The target is a histidine kinase N-terminal domain-containing protein from Listeria monocytogenes, possibly represented here by a single domain. Its site combines a helical surface with neighbouring strands and loops.

Target sequence: MTKTIREMCLRYTDLSEHDIDELIHTAQSLSVSAMYQDVDVFIDVYNKLTSEALVIHHTPPKTTKSLYKNKVVGETALRSNEPGVLRTLETGMNSNDLLAKTQENVLIRQKVYPIRNKQRVIAVLILENDISAEIKAHFEIDNEETAYRNVSTTLSAMSKLTDSITDQLDDAILI

Starting binder, 65 residues: RSDEYELRPNEAFERALREFRRALRRAGSREEAERANREFIRKAREAGLRDFPEWLGEILLEILR

Here is the predicted structure of the unmutated complex.
Amino acid sequence: MTKTIREMCLRYTDLSEHDIDELIHTAQSLSVSAMYQDVDVFIDVYNKLTSEALVIHHTPPKTTKSLYKNKVVGETALRSNEPGVLRTLETGMNSNDLLAKTQENVLIRQKVYPIRNKQRVIAVLILENDISAEIKAHFEIDNEETAYRNVSTTLSAMSKLTDSITDQLDDAILI
Amino acid sequence: RSDEYELRPNEAFERALREFRRALRRAGSREEAERANREFIRKAREAGLRDFPEWLGEILLEILR
């Protein structure tokens, strides 16, 4: 039986019923959103029993293959010492431009944003995109100077997607 | 468990990356490619990225090979 967001939050968090309703609404909005079609999107909450992040929602990409073949909802994040996720949960500060690798050795760029209810951080939104193909494609360009700049930018650049996502999610998340 | 790294590149890192790519194109064996990778990691660390992780260098080798 698949655990629901409500069941996980009631058992493992100090979130109020209103907070939980907002997370359910956010997860439903992410599932139908056109904004995140090429990334894996997660919602994590603070697990009060383990002091680690708990994955309560996953929306796989619609236009590409998900980085995750197995169910991850209901598990402690495989990234349990993920300072970006816990830092955002604790401080409300975005964690952008983090490079990480999956257990399958896929290079990803991870972006972590707070989900708030009345200025209180209740969860985090996590975007993960595979940058391996983008890096490889940059080296197929004939101009060597352009190739290395593009790879360096891909490894560390701020994402324009961040601004668009923040605008849309701020409207949905701030209640 | 999870490997996270915040990369802050500079011109010297970009030069090291360019040299790595050239060495990979000239490499005729796995051993030559691995030597190029070790040199790349060394140069990234000399470029001021003292905590540049070996796992990042190794995964870039897999991507660029």

All structures and binding outcomes here are computational estimates, and none has been measured. Mutations are always in the binder. Each variant is built on the reference, the best design so far, and compared with it.

The first variant changes leucine 7 to tyrosine and tryptophan 55 to tyrosine. Loop residue Leu7 touches target Leu99 and Leu155, while Trp55, in the third helix, rests against target Ala100 and Lys101. Against the reference, the pair is predicted to make a poorer binder. No reliable complex emerges, so the new contacts are unknown.

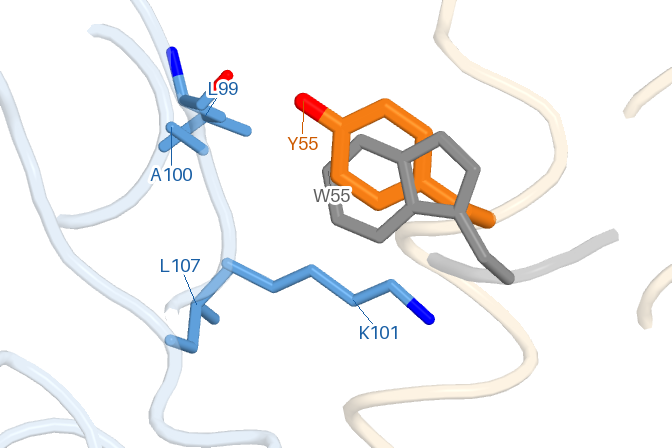
Tryptophan 55 to tyrosine, overlaid on the earlier pose near target Ala100 and Lys101, with the old side chain gray, the new orange and target residues blue. Throughout, dashed lines are the polar contacts of just the one model drawn; a bond that most other predictions lack is treated as absent in the text.

Next come leucine 7 to phenylalanine, leucine 56 to phenylalanine and isoleucine 59 to arginine. Leu7 meets the two target leucines, Leu56 meets target Leu107, and Ile59 meets target Lys101, Asn105 and Leu107. The combination is likely neutral for binding. The binder shifts but keeps those contacts. Phe56 adds target Leu99, Phe7 and Arg59 add hydrogen bonds to the target backbone, and binder Arg1 reaches target Phe42, Asp44 and Tyr68. Extra contacts need not help, and the mutations are dropped.

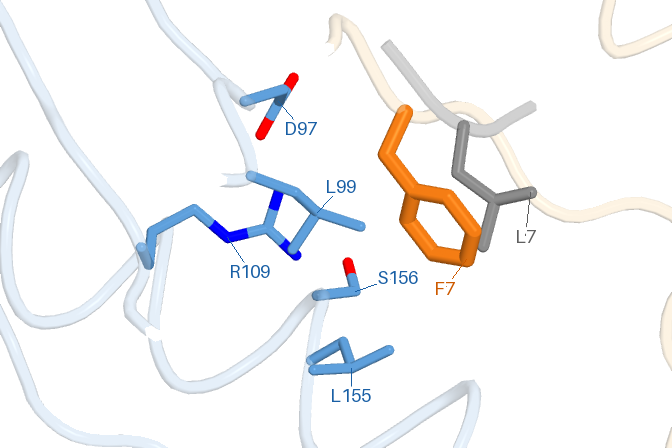
Leucine 7 to phenylalanine beside target Asp97, Leu99 and Leu155.

In the first helix, phenylalanine 13 to histidine accompanies arginine 21 to glutamate. Phe13 touches target Leu155, and Arg21 lies against target Phe139, hydrogen bonding to its backbone. Predicted binding is reduced, and the pose is uncertain. Glutamate cannot donate that hydrogen bond and histidine is more polar than phenylalanine, so either could be responsible.

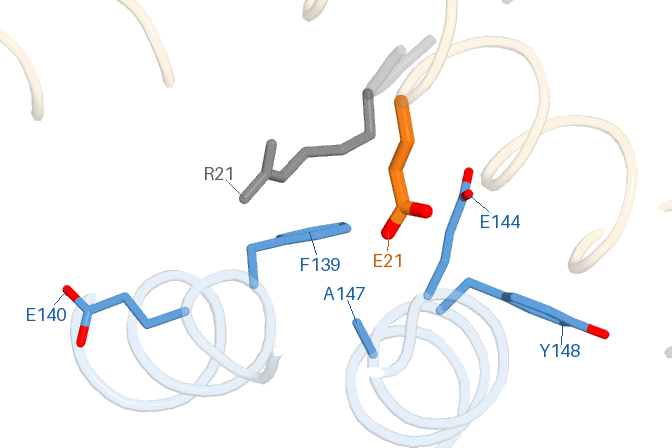
Arginine 21 to glutamate, overlaid on the earlier pose near target Phe139 and Glu144.

Leucine 7 to glutamate is paired with isoleucine 63 to threonine. Leu7 sits by the target leucines, and Ile63, in the third helix, nestles against target Ser132, Ile135 and Lys136. The result is predicted to bind less well, with no dependable pose. Both mutations plausibly weaken hydrophobic packing.

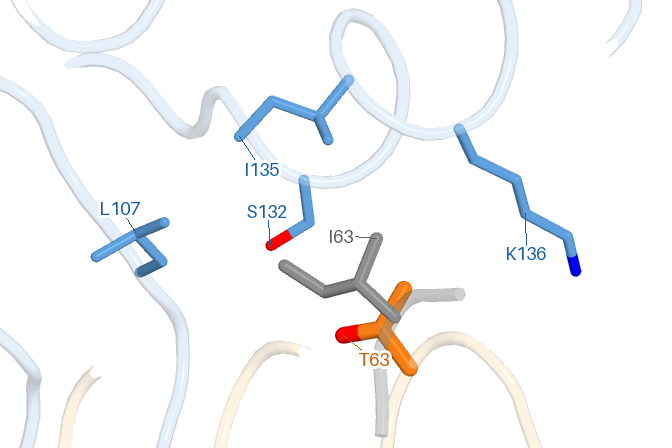
Isoleucine 63 to threonine, overlaid on the earlier pose near target Ser132, Ile135 and Lys136.

Phenylalanine 13 to tyrosine alone adds a hydroxyl to the ring beside target Leu155. It is likely detrimental to binding, and the binder's placement becomes unclear. As with histidine, a polar group may suit this nonpolar setting poorly, whether at the interface or within the binder's fold.

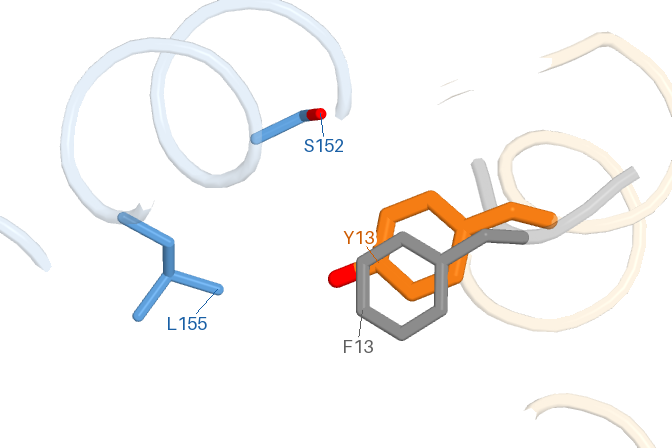
Phenylalanine 13 to tyrosine, overlaid on the earlier pose near target Ser152 and Leu155.

Isoleucine 63 to phenylalanine, also alone, alters the contact with target Ser132, Ile135 and Lys136. Expected binding falls, and no trustworthy complex is found. Both side chains are hydrophobic, which suggests that shape matters here too.

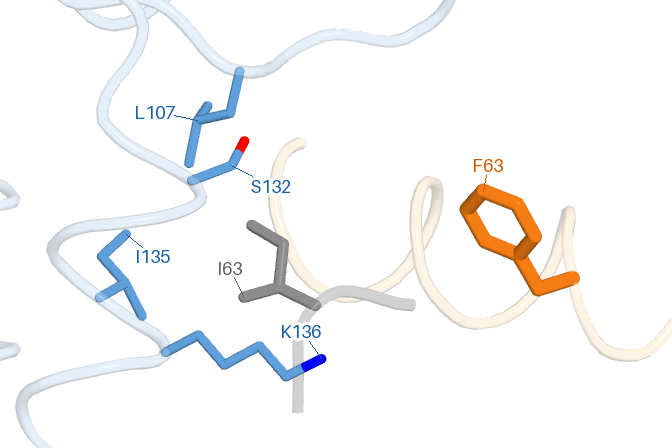
Isoleucine 63 to phenylalanine, overlaid on the earlier pose near target Ile135 and Lys136.

Another variant combines glutamate 4 to aspartate with leucine 64 to methionine. Strand residue Glu4 hydrogen bonds to the backbone of target Gly84, despite the like charge of nearby target Glu82, and Leu64 touches target Phe139. The pair is predicted to give a poorer binder, without a settled pose. Aspartate may be too short for the hydrogen bond, or flexible methionine may fit less snugly.

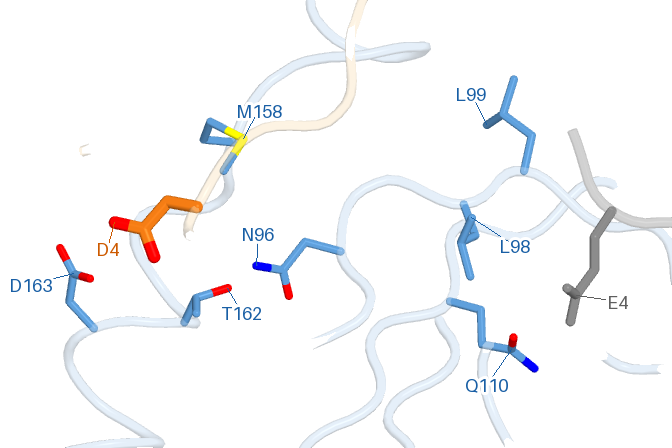
Glutamate 4 to aspartate, overlaid on the earlier pose near target Leu98 and Gln110.

Leucine 7 to glutamate returns with glutamate 14 to arginine and arginine 25 to glycine. Besides Leu7's leucine contacts, Glu14 touches target Tyr148 and hydrogen bonds to target Ser152, while Arg25 grazes target Glu144. The set likely harms binding, and its contacts cannot be assigned. Arg14 would bring positive charge near target Arg149 and glycine tends to destabilize helices, but Glu7 is equally suspect.

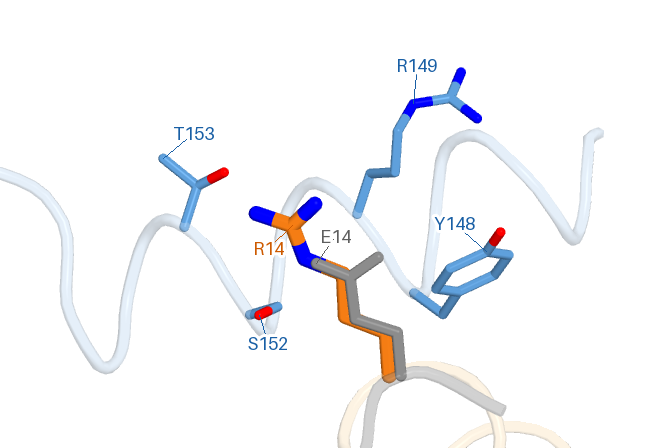
Glutamate 14 to arginine, overlaid on the earlier pose near target Tyr148, Arg149 and Ser152.

Arginine 1 to glutamate comes with tryptophan 55 to phenylalanine. Arg1 only brushes target Asn81, whereas Trp55 covers target Ala100 and Lys101. Predicted binding declines, with no convincing pose. The smaller ring may cover less surface, or Glu1 may be repelled by nearby acidic target residues.

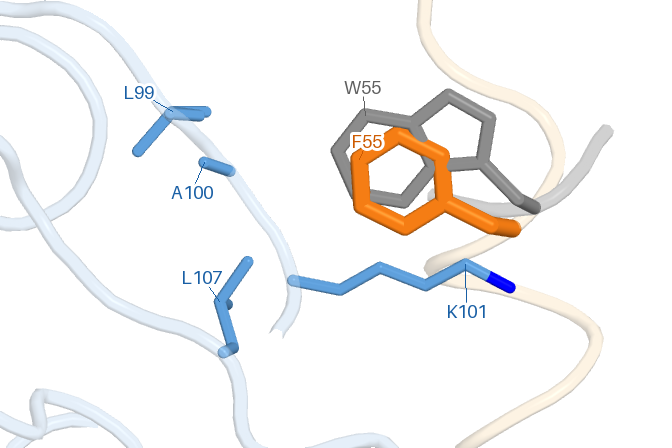
Tryptophan 55 to phenylalanine, overlaid on the earlier pose near target Ala100 and Lys101.

Glutamate 14 to aspartate and glutamate 58 to aspartate each shorten an acidic side chain. Glu14 meets target Tyr148 and Ser152, and Glu58 has no persistent partner. The pair is predicted to make a better binder and becomes the reference. Asp14 keeps the hydrogen bond to target Ser152 as the binder shifts, and binder Arg1 meets target Phe42 and Tyr68 and forms a salt bridge with target Asp44. The shorter acid may favor this seating, although Asp58, still out of contact, could contribute.

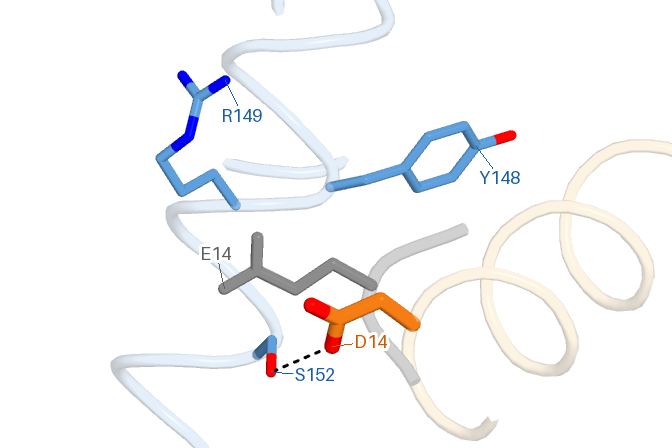
Glutamate 14 to aspartate beside target Tyr148, Arg149 and Ser152.

Aspartate 3 to tyrosine is combined with isoleucine 63 to glutamate. Asp3 holds target Lys101 through a backbone hydrogen bond and a salt bridge, and Ile63 now also touches target Leu107. The combination is likely very detrimental to binding, and yields no credible pose. Placing a charge against target Leu107 and Ile135 is a plausible cause, though the salt bridge is sacrificed too.

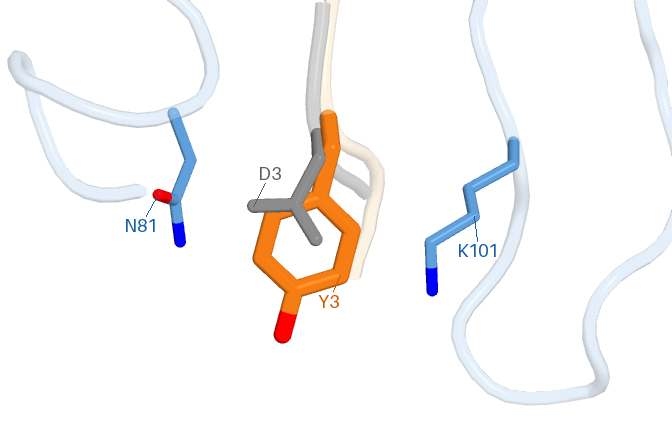
Aspartate 3 to tyrosine near target Asn81 and Lys101.

The next variant carries serine 2 to alanine, aspartate 3 to isoleucine and glutamate 19 to aspartate. Ser2 hydrogen bonds to target Glu82 and Gln110, Asp3 pairs with target Lys101, and Glu19 has no lasting contact. Predicted binding improves greatly, and all three mutations are kept. Ala2 and Ile3 retain the backbone hydrogen bonds but trade polar side-chain bonds for packing, Ala2 against target Glu82 and Ile3 against target Asn81 and Lys101. Isoleucine favors strands and can lie along lysine's hydrocarbon stem, which may help, but no mutation is isolated.

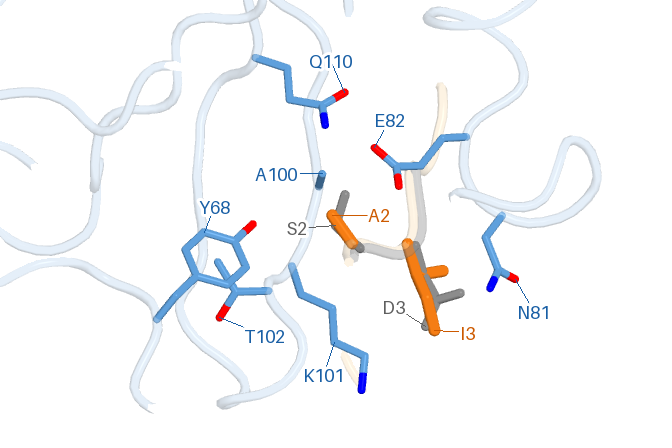
Serine 2 to alanine and aspartate 3 to isoleucine among target Asn81, Glu82, Lys101 and Gln110.

Leucine 24 to valine changes a first-helix residue with no regular target contact. It is predicted to give a better binder and joins the reference. Val24 also stays clear of the target. Binder Arg22 now leans on target Glu144, while binder Leu56 and Ile63 leave target Leu107. The contacts do not explain the gain, which may arise from adjusted packing within the binder.

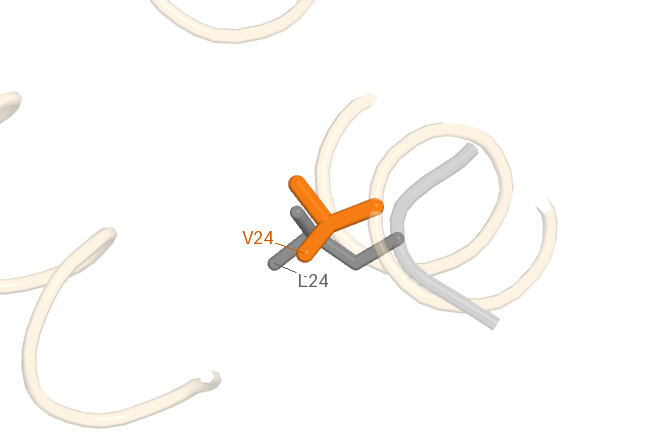
Leucine 24 to valine, with no target residue near enough to draw.

Isoleucine 3 to arginine, proline 9 to tyrosine and isoleucine 63 to phenylalanine follow together. Ile3 touches target Asn81 and Lys101, Pro9 touches target Ser156, and Ile63 sits by target Ile135. The set is likely to harm binding severely. Arg3 exchanges its packing for a hydrogen bond to target Asn81, and Tyr9 only skims the surface. Phe63 additionally reaches target Phe139, yet its earlier result alone suggests it shares the blame.

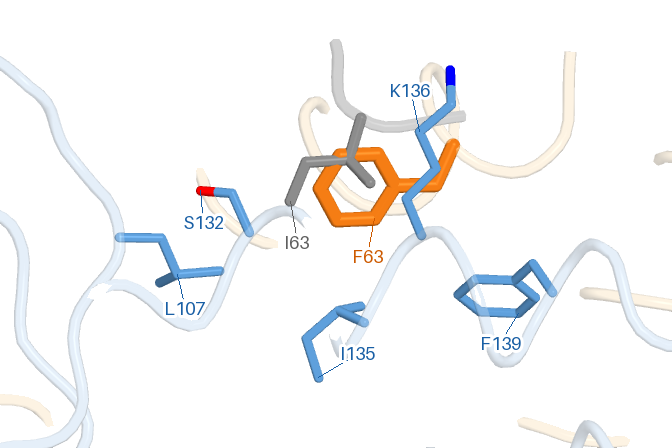
Isoleucine 63 to phenylalanine beside target Ile135, Lys136 and Phe139.

Arginine 8 to glutamine accompanies arginine 18 to glutamate. Arg8 has no stable partner, while Arg18 lies against target Glu144 and Tyr148. Expected binding drops sharply. Gln8 scarcely reaches target Ser156, and Glu18 faces the like charge of target Glu144. Repulsion may unseat the first helix, since binder Leu17 loses target Tyr148 and binder Arg21 loses its bond to the backbone of target Ile141.

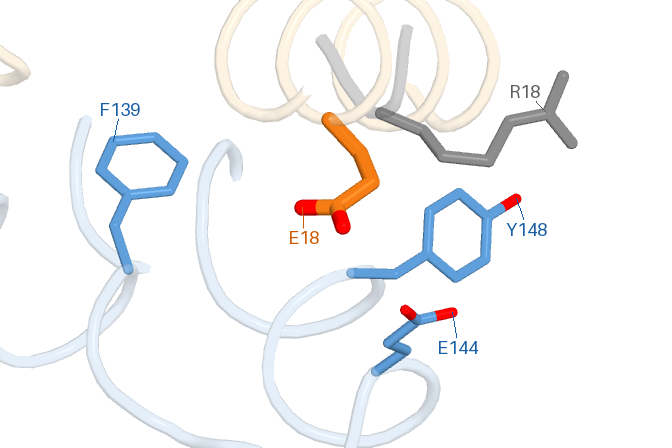
Arginine 18 to glutamate near target Phe139, Glu144 and Tyr148.

Tyrosine 5 to threonine is joined by glutamate 11 to serine. Tyr5 bonds backbone to backbone with target Leu99, and Glu11 forms a salt bridge with target Arg149. The pair is predicted to make a much poorer binder. Neither replacement holds a contact, and binder Leu7 loses its backbone bond to target Ala157. Serine lacks the charge for the bridge, and tyrosine's ring may have helped position the strand.

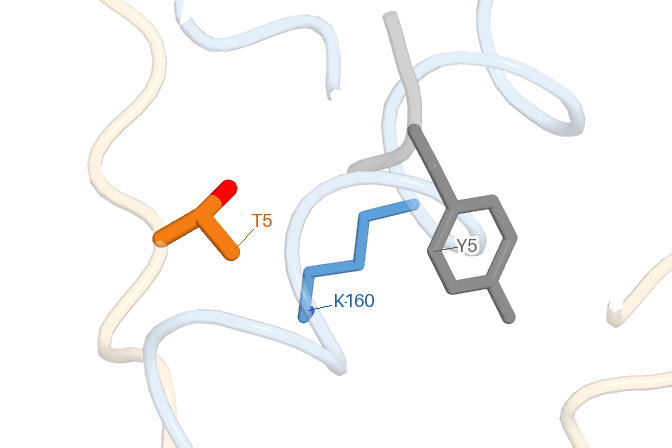
Tyrosine 5 to threonine near target Lys160, with the old binder overlaid on the new pose.

Alanine 2 to lysine, leucine 7 to phenylalanine and leucine 60 to tyrosine each add bulk. Ala2 sits against target Glu82, and both leucines touch target Leu155. The combination is likely very damaging to binding, and no reliable pose remains. Crowding is plausible, though Phe7 was tolerated in different company earlier.

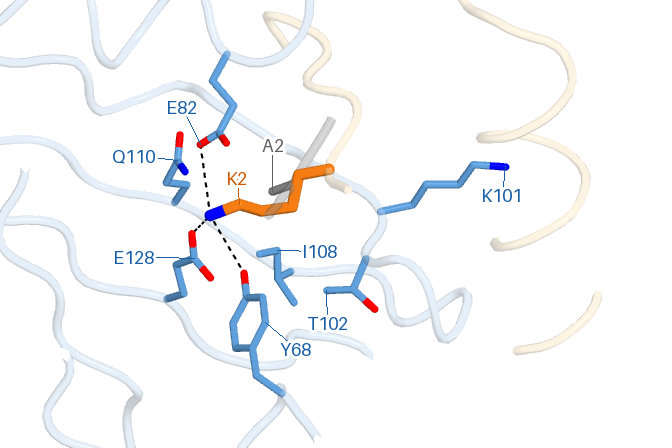
Alanine 2 to lysine near target Tyr68, Glu82 and Gln110.

Isoleucine 3 to tyrosine is paired with tryptophan 55 to phenylalanine. Both original residues touch target Lys101, with Ile3 also meeting target Asn81 and Trp55 target Ala100. Predicted binding is greatly reduced. Tyr3 keeps its contacts and adds target Gln103, but Phe55 moves to target Leu99, the binder shifts, and its Leu7 leaves target Leu155. Tryptophan's broad ring may help hold the pose, although neither mutation is tested alone.

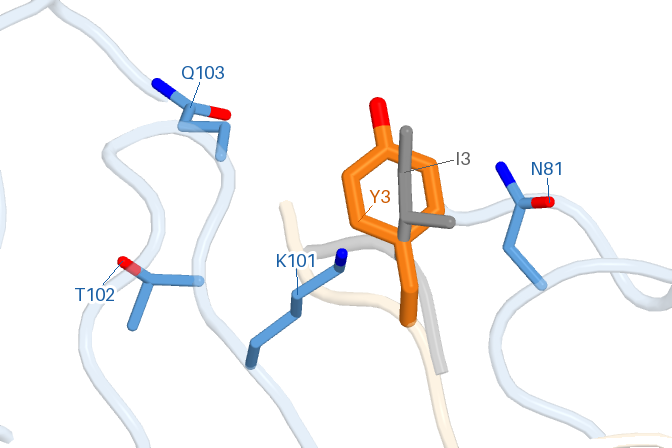
Isoleucine 3 to tyrosine beside target Asn81, Lys101 and Gln103.

The best design overall carries Ala2, Ile3, Asp14, Asp19, Val24 and Asp58. It has a confidently modelled interface and is predicted to bind far better than the start.

Final sequence: RAIEYELRPNEAFDRALRDFRRAVRRAGSREEAERANREFIRKAREAGLRDFPEWLGDILLEILR

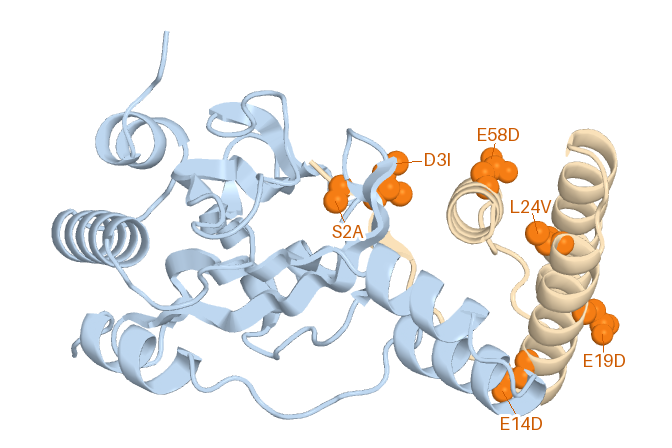
The final complex, with the target pale blue, the binder pale orange and side chains that differ from the start as orange spheres.

For this target, the predictions favor a short binder strand bonded to the backbone at target Asn81, Leu99 and Lys101, with small Ala2, branched Ile3, and Glu4 and Tyr5 retained. Ahead of it, binder Arg1 meets target Asp44, Glu82 and Glu128. Along the first helix, they favor acids at binder positions 11 and 14 facing target Arg149, and arginines at 18, 21 and 22 around target Phe139 and Glu144.

The favored hydrophobic contacts place binder Leu7 and Leu60 against target Leu155, Leu17 and Leu64 against target Phe139, Trp55 over target Ala100 and Lys101, and Ile63 against target Ile135. Single mutations argue most directly for keeping binder Phe13 and Ile63 and for valine at 24. Combined mutations argue more tentatively against polar groups at the hydrophobic contacts, smaller rings at 55, bulk at 2 and 3, and like charges facing each other across the helices.